# Fitting a nanobody to a helical face of a COX assembly protein

The site poses a mixed chemical problem: its helices and connecting loop set hydrophobic side chains beside polar and positively charged ones. A binder has to cover part of this surface while making up for the water it strips from polar groups. The target is a COX assembly mitochondrial protein from Mucoromycota, and the binder is a nanobody. All structures and effects on binding here are computed, not measured.

Target sequence: MGKTQQSELSNPFVNRETQQLHALTRAEEEACFKDLKQRALVKCSEAVQDFVKCSQDHNVTVVITCRGKARAMNDCLKQYTTQEELDKLKLAKIERKTEILTARART

Starting nanobody: QVQLQESGGGLVQAGGSLRLSCAASGSIDDFFFLGWYRQAPGKQREFVAISVSIVDLYAGSVKGRFTISRDNAKNTVYLQMNSLEPEDTAVYYCNVDYKDTDYWGQGTQVTVSA

This is the structural model for those sequences.
């Protein structure tokens, strides 16, 4: 039994996180995106509430009157809806799925 | 610079469904503020649905029945209208905000018969 230098561990175009991210089904990926959205809304709740109140108070003129609040809300939400943040949620979901499947196999 | 083309309006019976589309043309990298508004004869234009970033808002009268969505790759905004009522009869307008400028479609008529 000998060691060989095969490319199985040295693919320069695929990192480990990218490989792990392909382990989710499309439905699981959508769930991660919904989770990301909910977390961002919580983090930015004040700015979101300011925009919502403005839109209710200015039903006809929301586009013009509430633009500043919409921009402030968008600027906040951008911080928490990056691809990096989404990838963190995907990896966490993969780890949980693996733990569940491993626990089932042990029983 | 941005042209909006609405489609999908028409005549439908109460309880029915319609899906409105609004396609943007021109060189647009990002939409900021997307919305649907409606105006019935003799009434002020009112907001129906607005999407900013990941936040979707609805007028109280349509919440739970209408859904705004978008396909950024196609520069298209949608309004799925379910459980339509005669009171939903109006001209529906698409609106987008791009680089601090509001763009409006020409409107599409939705008529809901009893």
């Amino acid at each position: 039994m000998g060691k060989t230098q095969q490319s199985e561990l040295s693919n320069p175009f695929v990192n480990r996180e990218t490989q792990q991210l392909h382990a989710l089904t499309r439905a699981e990926e959508e769930a991660c995106f919904k989770d990301l959205k909910q977390r961002a809304l919580v983090k930015c709740s004040e700015a979101v509430q300011d925009f919502v109140k403005c839109s209710q108070d200015h039903n006809v003129t929301v586009v013009i009157t509430c633009r500043g609040k919409a921009r402030a809300m968008n600027d906040c939400l951008k911080q928490y809806t990056t691809q990096e943040e989404l990838d963190k949620l995907k990896l966490a979901k993969i780890e949980r799925k693996t733990e569940i499947l491993t626990a089932r196999a042990r029983t | 610079q941005v042209q909006l083309q609405e489609s999908g309006g028409g005549l439908v019976q109460a309880g029915g469904s319609l899906r409105l589309s609004c396609a943007a043309s021109g060189s647009i990298d990002d939409f900021f503020f997307l919305g649907w508004y409606r105006q019935a004869p003799g009434k002020q234009r009112e907001f129906v649905a607005i999407s900013v970033s990941i936040v979707d808002l609805y007028a109280g009268s349509v919440k739970g029945r209408f859904t705004i969505s978008r396909d950024n790759a196609k520069n298209t905004v949608y309004l799925q209208m379910n459980s339509l009522e005669p009171e939903d009869t109006a001209v529906y307008y698409c609106n987008v905000d791009y680089k601090d400028t509001d763009y409006w479609g020409q409107g599409t008529q939705v008529t809901v018969s009893a």

Numbering is sequential along each chain, with no antibody scheme applied. Every edit is made in the binder, on the best design so far, called the parent sequence. A variant replaces the parent only if it comes out ahead.

## Phe32 to His, Val52 to Gly, Asn95 to Ser, Asp100 to Asn

Binder Phe32 lies against target Ala70, Arg71 and Asn74, and binder Val52 against target Phe51 and Met73. Asn95 grazes target Val63, while Asp100 makes a backbone hydrogen bond to target Arg67 and a salt bridge with Arg71.

Predicted affinity is far lower, and the binder can no longer be placed reliably. Losing hydrophobic surface and a charge together is a plausible cause, but no single edit can be blamed.

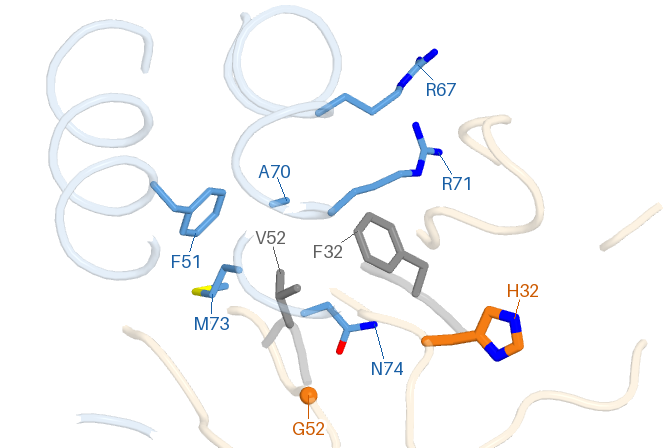
Phe32 to His and Val52 to Gly near target Phe51, Arg71 and Met73, with old side chains gray, new ones orange and target residues blue. These views use one predicted model apiece and draw its polar contacts as dashes; a bond that most other predictions lack is treated as absent in the text.

## Val52 to Phe

Binder Val52, in CDR2, touches target Phe51 and Met73. With phenylalanine there, the variant comes out behind in the prediction. Its binding geometry is uncertain, but the ring may be too large for the space.

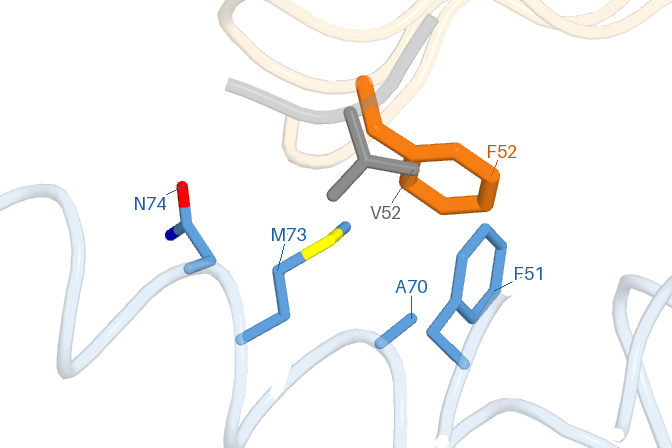
Val52 to Phe beside target Phe51 and Met73.

## Asp102 to Asn

Asp102, in CDR3, rests on target Val63 and forms a salt bridge with Arg67. Predicted affinity increases with the neutral amide, and this variant becomes the parent sequence.

Asn102 only brushes those two residues, and binder Asp100 loses its backbone hydrogen bond to Arg67. The contacts do not explain the gain, though a charge seems unnecessary at this position.

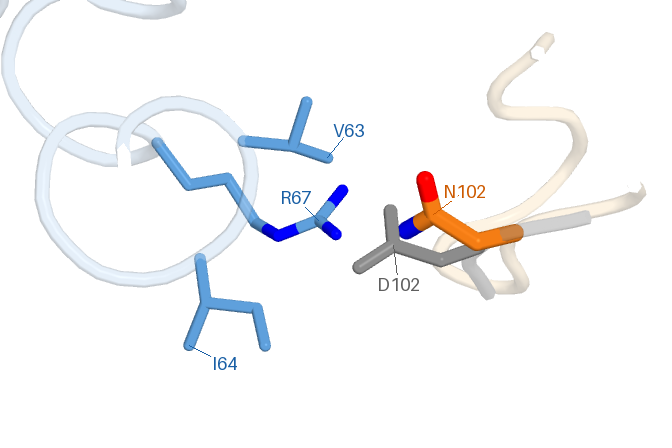
Asp102 to Asn beside target Val63 and Arg67.

## Leu57 to Phe

Leu57, in CDR2, sits against target Phe51 and Val52. The modelled interaction gets weaker after the edit.

The ring keeps both contacts and reaches target Met73, and binder Ser53 gains a hydrogen bond to target Asn74. However, binder Ile54 leaves target Leu41, and binder Val55 leaves Met73. The extra bulk may displace the rest of the loop.

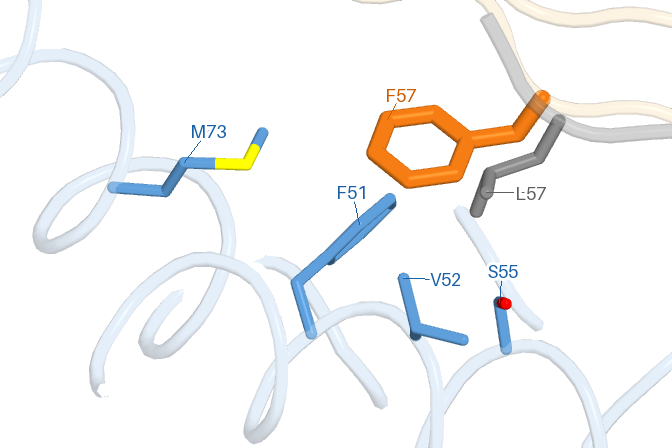
Leu57 to Phe among target Phe51, Val52 and Met73.

## Phe32 to Lys, Leu57 to Met

Phe32, in CDR1, covers target Ala70, Arg71 and Asn74, and Leu57 meets target Phe51 and Val52. Predicted affinity is lower for this pair.

Lys32 puts a positive charge near target Arg71, and Met57 keeps only target Val52. Repulsion, lost packing or both could be responsible.

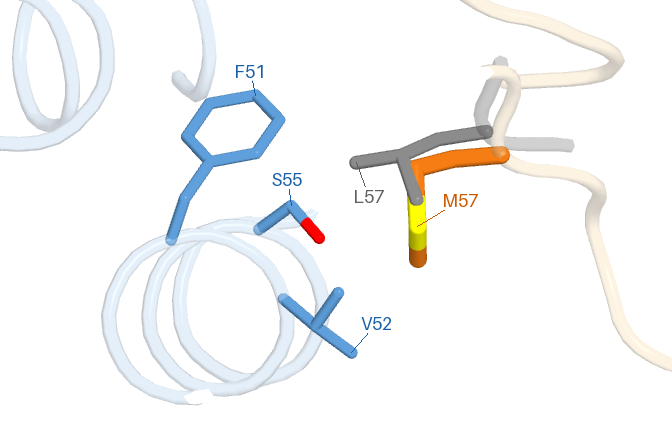
Leu57 to Met near target Phe51, Val52 and Ser55.

## Phe33 to Met, Asp97 to Val

Phe33, in CDR1, contacts target Phe51, Val63, Arg67 and Ala70, while Asp97, in CDR3, pairs with the charge of Arg67. Predicted affinity is about the same, so the parent stays.

Met33 retains only Val63, and Val97 makes little contact. Binder Asp100 regains its backbone hydrogen bond to Arg67, which may offset the losses.

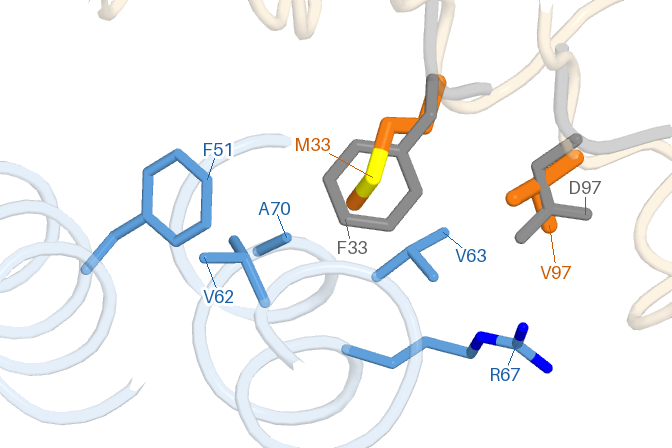
Phe33 to Met and Asp97 to Val around target Val63 and Arg67.

## Phe32 to Asn

This edit alone replaces the ring lying over target Ala70, Arg71 and Asn74. Predicted affinity decreases.

Asn32 scarcely reaches Arg71, and binder Ile50 loses target Val62. A short polar side chain appears unable to cover this stretch of helix.

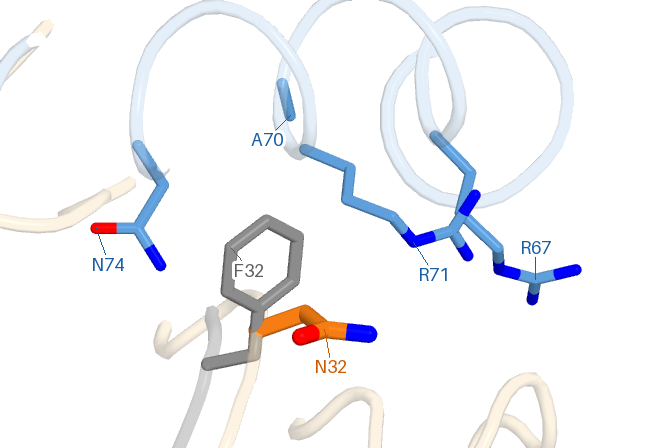
Phe32 to Asn facing target Ala70, Arg71 and Asn74.

## Phe32 to Trp, Phe33 to Tyr, Ile54 to Pro, Val55 to Leu

The two CDR1 rings together cover target Phe51, Val63, Arg67, Ala70, Arg71 and Asn74. In CDR2, Ile54 touches target Lys37, Leu41 and Leu77, and Val55 touches target Val48 and Met73.

The variant comes out far behind in the prediction, with no dependable arrangement of the complex. Larger side chains may crowd the interface and proline may distort the loop, but these effects cannot be separated.

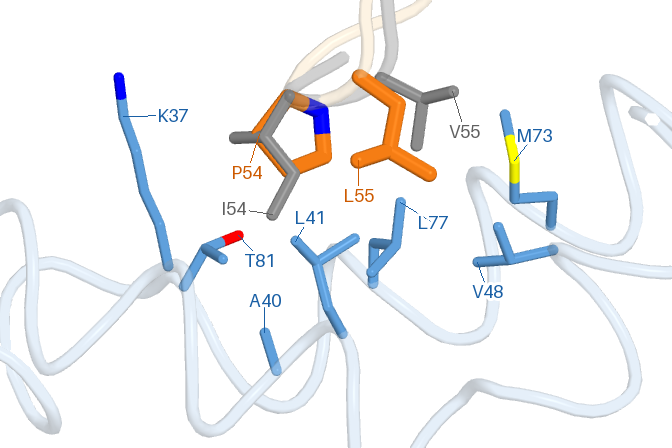
Ile54 to Pro and Val55 to Leu, laid onto the parent's pose, near target Leu41, Val48, Met73 and Leu77.

## Ser53 to Phe

Ser53, in CDR2, makes only marginal contact with target Asn74 and Leu77. The modelled interaction gets stronger, and the edit is carried forward.

Phe53 lies across target Asn74, Leu77, Lys78 and Thr81. The ring probably buries helix surface that serine leaves open, as even lysine and threonine offer nonpolar carbons.

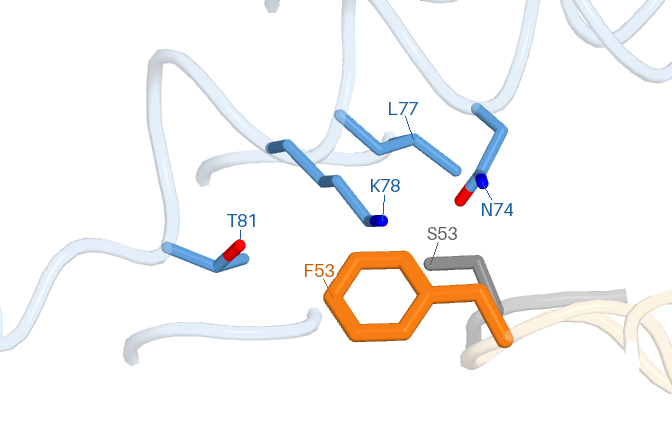
Ser53 to Phe beside target Asn74, Leu77, Lys78 and Thr81.

## Phe32 to Leu, Phe33 to Met

Phe32 meets target Ala70, Arg71 and Asn74, and Phe33 meets target Phe51, Val63, Arg67 and Ala70. Predicted affinity is higher, and both edits enter the parent sequence.

Leu32 and Met33 keep all these partners. Binder Asp97 and Asp100 now lean against target Arg67, while binder Phe53 loses Asn74. The more flexible side chains may let CDR3 settle closer, though neither edit can take the credit alone.

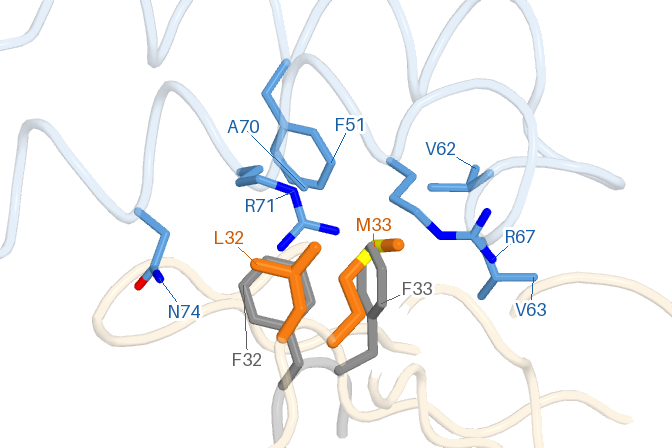
Phe32 to Leu and Phe33 to Met near target Phe51, Arg67, Ala70 and Arg71.

## Asp97 to Thr

Asp97 both presses against target Arg67 and forms a salt bridge with it. The prediction is essentially unchanged, and the edit is not kept.

Thr97 still touches Arg67 without the charge pairing, while binder Asp100 loses its packing there. This salt bridge seems dispensable.

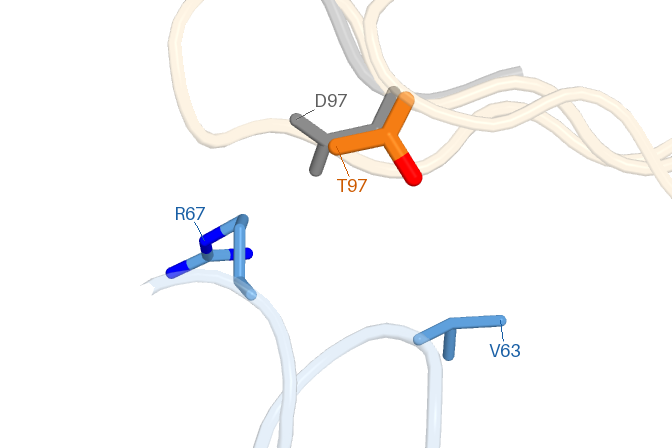
Asp97 to Thr beside target Val63 and Arg67.

## Lys99 to Glu

Lys99, in CDR3, has no lasting contact with the target. Reversing its charge leaves predicted affinity about level, and the parent stands. Glu99 finds no partner either, which likely explains the indifference.

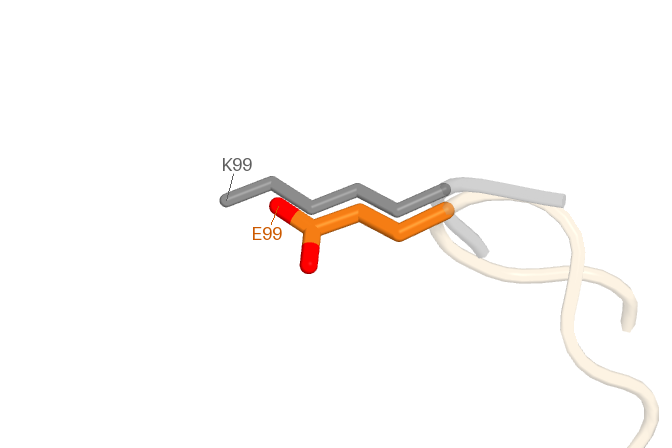
Lys99 to Glu, with no target residue near enough to draw.

## Leu32 to Val, Val52 to Ile

Leu32 covers target Ala70, Arg71 and Asn74, and binder Val52 touches target Phe51, Ala70 and Met73. Predicted affinity decreases sharply.

Val32 has no stable hold on the target, whereas Ile52 keeps its partners and adds Asn74. Binder Met33 and Asp100 lose contacts with target Arg67, including a salt bridge. New contacts from binder Phe31 to target Lys78 and from binder Asp97 to target Val63 do not compensate. Valine may be too short at position 32, although that edit is not isolated.

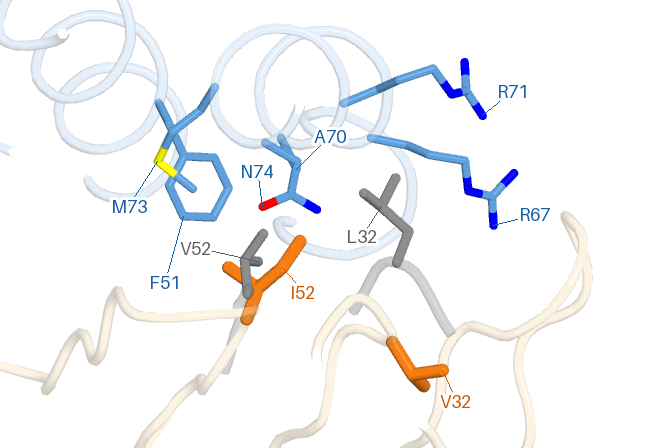
Leu32 to Val and Val52 to Ile near target Phe51, Ala70 and Asn74.

## Asp97 to Thr, Lys99 to Glu

Asp97 pairs with target Arg67, and Lys99 has no regular partner. Combined, the edits come out even with the parent in the prediction and are dropped.

Thr97 touches Arg67, and Glu99 stays free. Binder Asp100 also loses its packing and salt bridge with Arg67, suggesting that charge pairing with this arginine adds little.

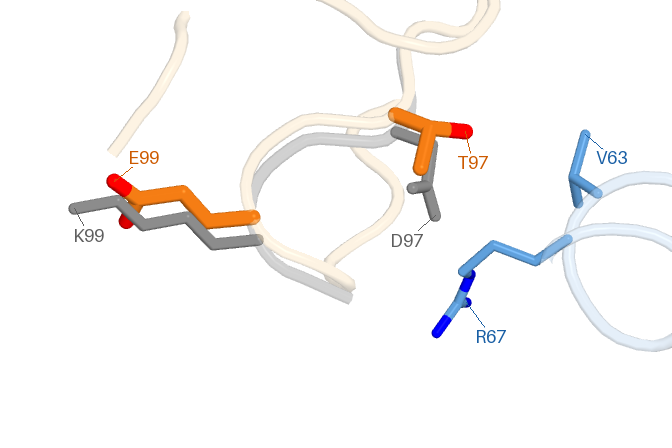
Asp97 to Thr and Lys99 to Glu, with target Val63 and Arg67.

## Val52 to Ile, Val55 to Tyr

Binder Val52 contacts target Phe51, Ala70 and Met73, and Val55 also touches Met73. The modelled interaction is about as strong as before, so the parent remains.

Ile52 adds target Asn74, and Tyr55 adds target Leu41, Val48 and Val52. Binder Ile54 loses Leu41, however, and binder Leu57 loses target Val52, so the tyrosine seems mostly to take over its neighbours' contacts. Tolerance of Ile52 here points to Val32 as the likelier cause of the earlier drop.

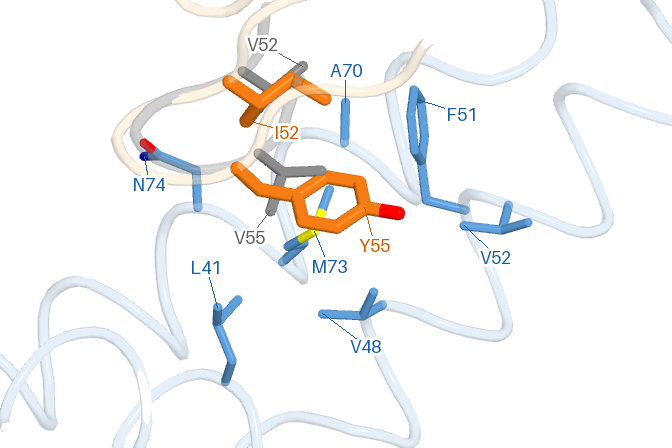
Val52 to Ile and Val55 to Tyr among target Leu41, Val48, Phe51 and Met73.

## Leu32 to Phe, Leu57 to Thr, Asn95 to Phe, Asn102 to Tyr

Leu32 lies on target Ala70, Arg71 and Asn74, and Leu57 on target Phe51 and Val52. In CDR3, Asn95 skims target Val63 and Asn102 rests against it. This variant comes out ahead in the prediction and becomes the parent sequence.

Phe32 keeps the same partners. Thr57 touches target Phe51 and hydrogen-bonds to Ser55. Phe95 and Tyr102 both press on target Val63, and Tyr102 hydrogen-bonds to its backbone and to target Arg67. In the binder's framework, Tyr37 gains a hydrogen bond to the backbone of target Val60, and Phe47 reaches target Ser55 and Val62. Binder Met33 keeps only Val63. Better burial of Val63 and the new hydrogen bonds plausibly explain the gain, which belongs to the edits as a group.

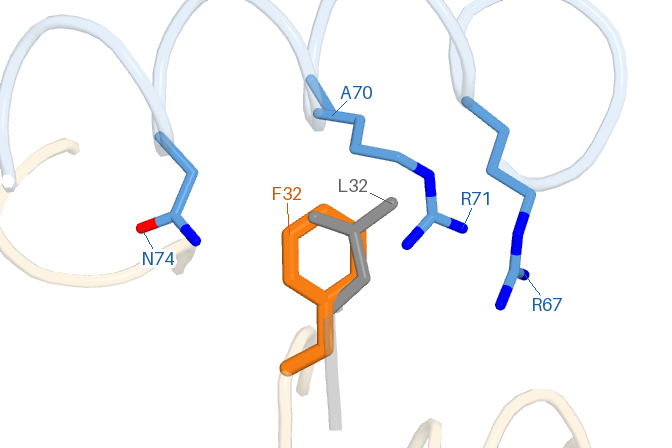
Leu32 to Phe beside target Ala70, Arg71 and Asn74.

## What this target wants from a binder

The last variant is the best overall, with a confidently modelled interface and far higher predicted affinity than the start. It carries Phe33 to Met, Ser53 to Phe, Leu57 to Thr, Asn95 to Phe and Asp102 to Tyr.

Final nanobody: QVQLQESGGGLVQAGGSLRLSCAASGSIDDFFMLGWYRQAPGKQREFVAISVFIVDTYAGSVKGRFTISRDNAKNTVYLQMNSLEPEDTAVYYCFVDYKDTYYWGQGTQVTVSA

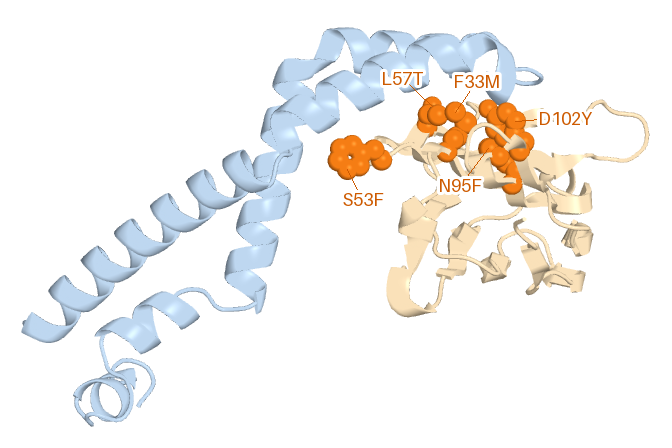
The final complex, with the target pale blue, the binder pale orange and side chains that differ from the start as orange spheres.

The predictions favor hydrophobic side chains sized to each patch of helix. Binder position 32 suits phenylalanine or leucine over target Ala70, Arg71 and Asn74. Position 52 suits valine, or perhaps isoleucine, against target Phe51 and Met73. Phenylalanine at 53 extends the interface over target Leu77, Lys78 and Thr81, while binder Ile54 and Val55 cover target Leu41 and Val48.

Around the target's loop and Val63, the favored design combines packing with hydrogen bonds, through binder Met33, Tyr37, Phe47, Phe95 and Tyr102, with Thr57 bonding to nearby target Ser55. Binder Asp97 and Asp100 still pair with the target's arginines, but an acid appears optional at 97, and neutral residues fare better at 102.

The predictions disfavor a small polar residue at binder position 32 and phenylalanine at 52 or 57. With less certainty, because these edits come in combinations, they also argue against lysine or valine at 32, glycine at 52 and proline at 54.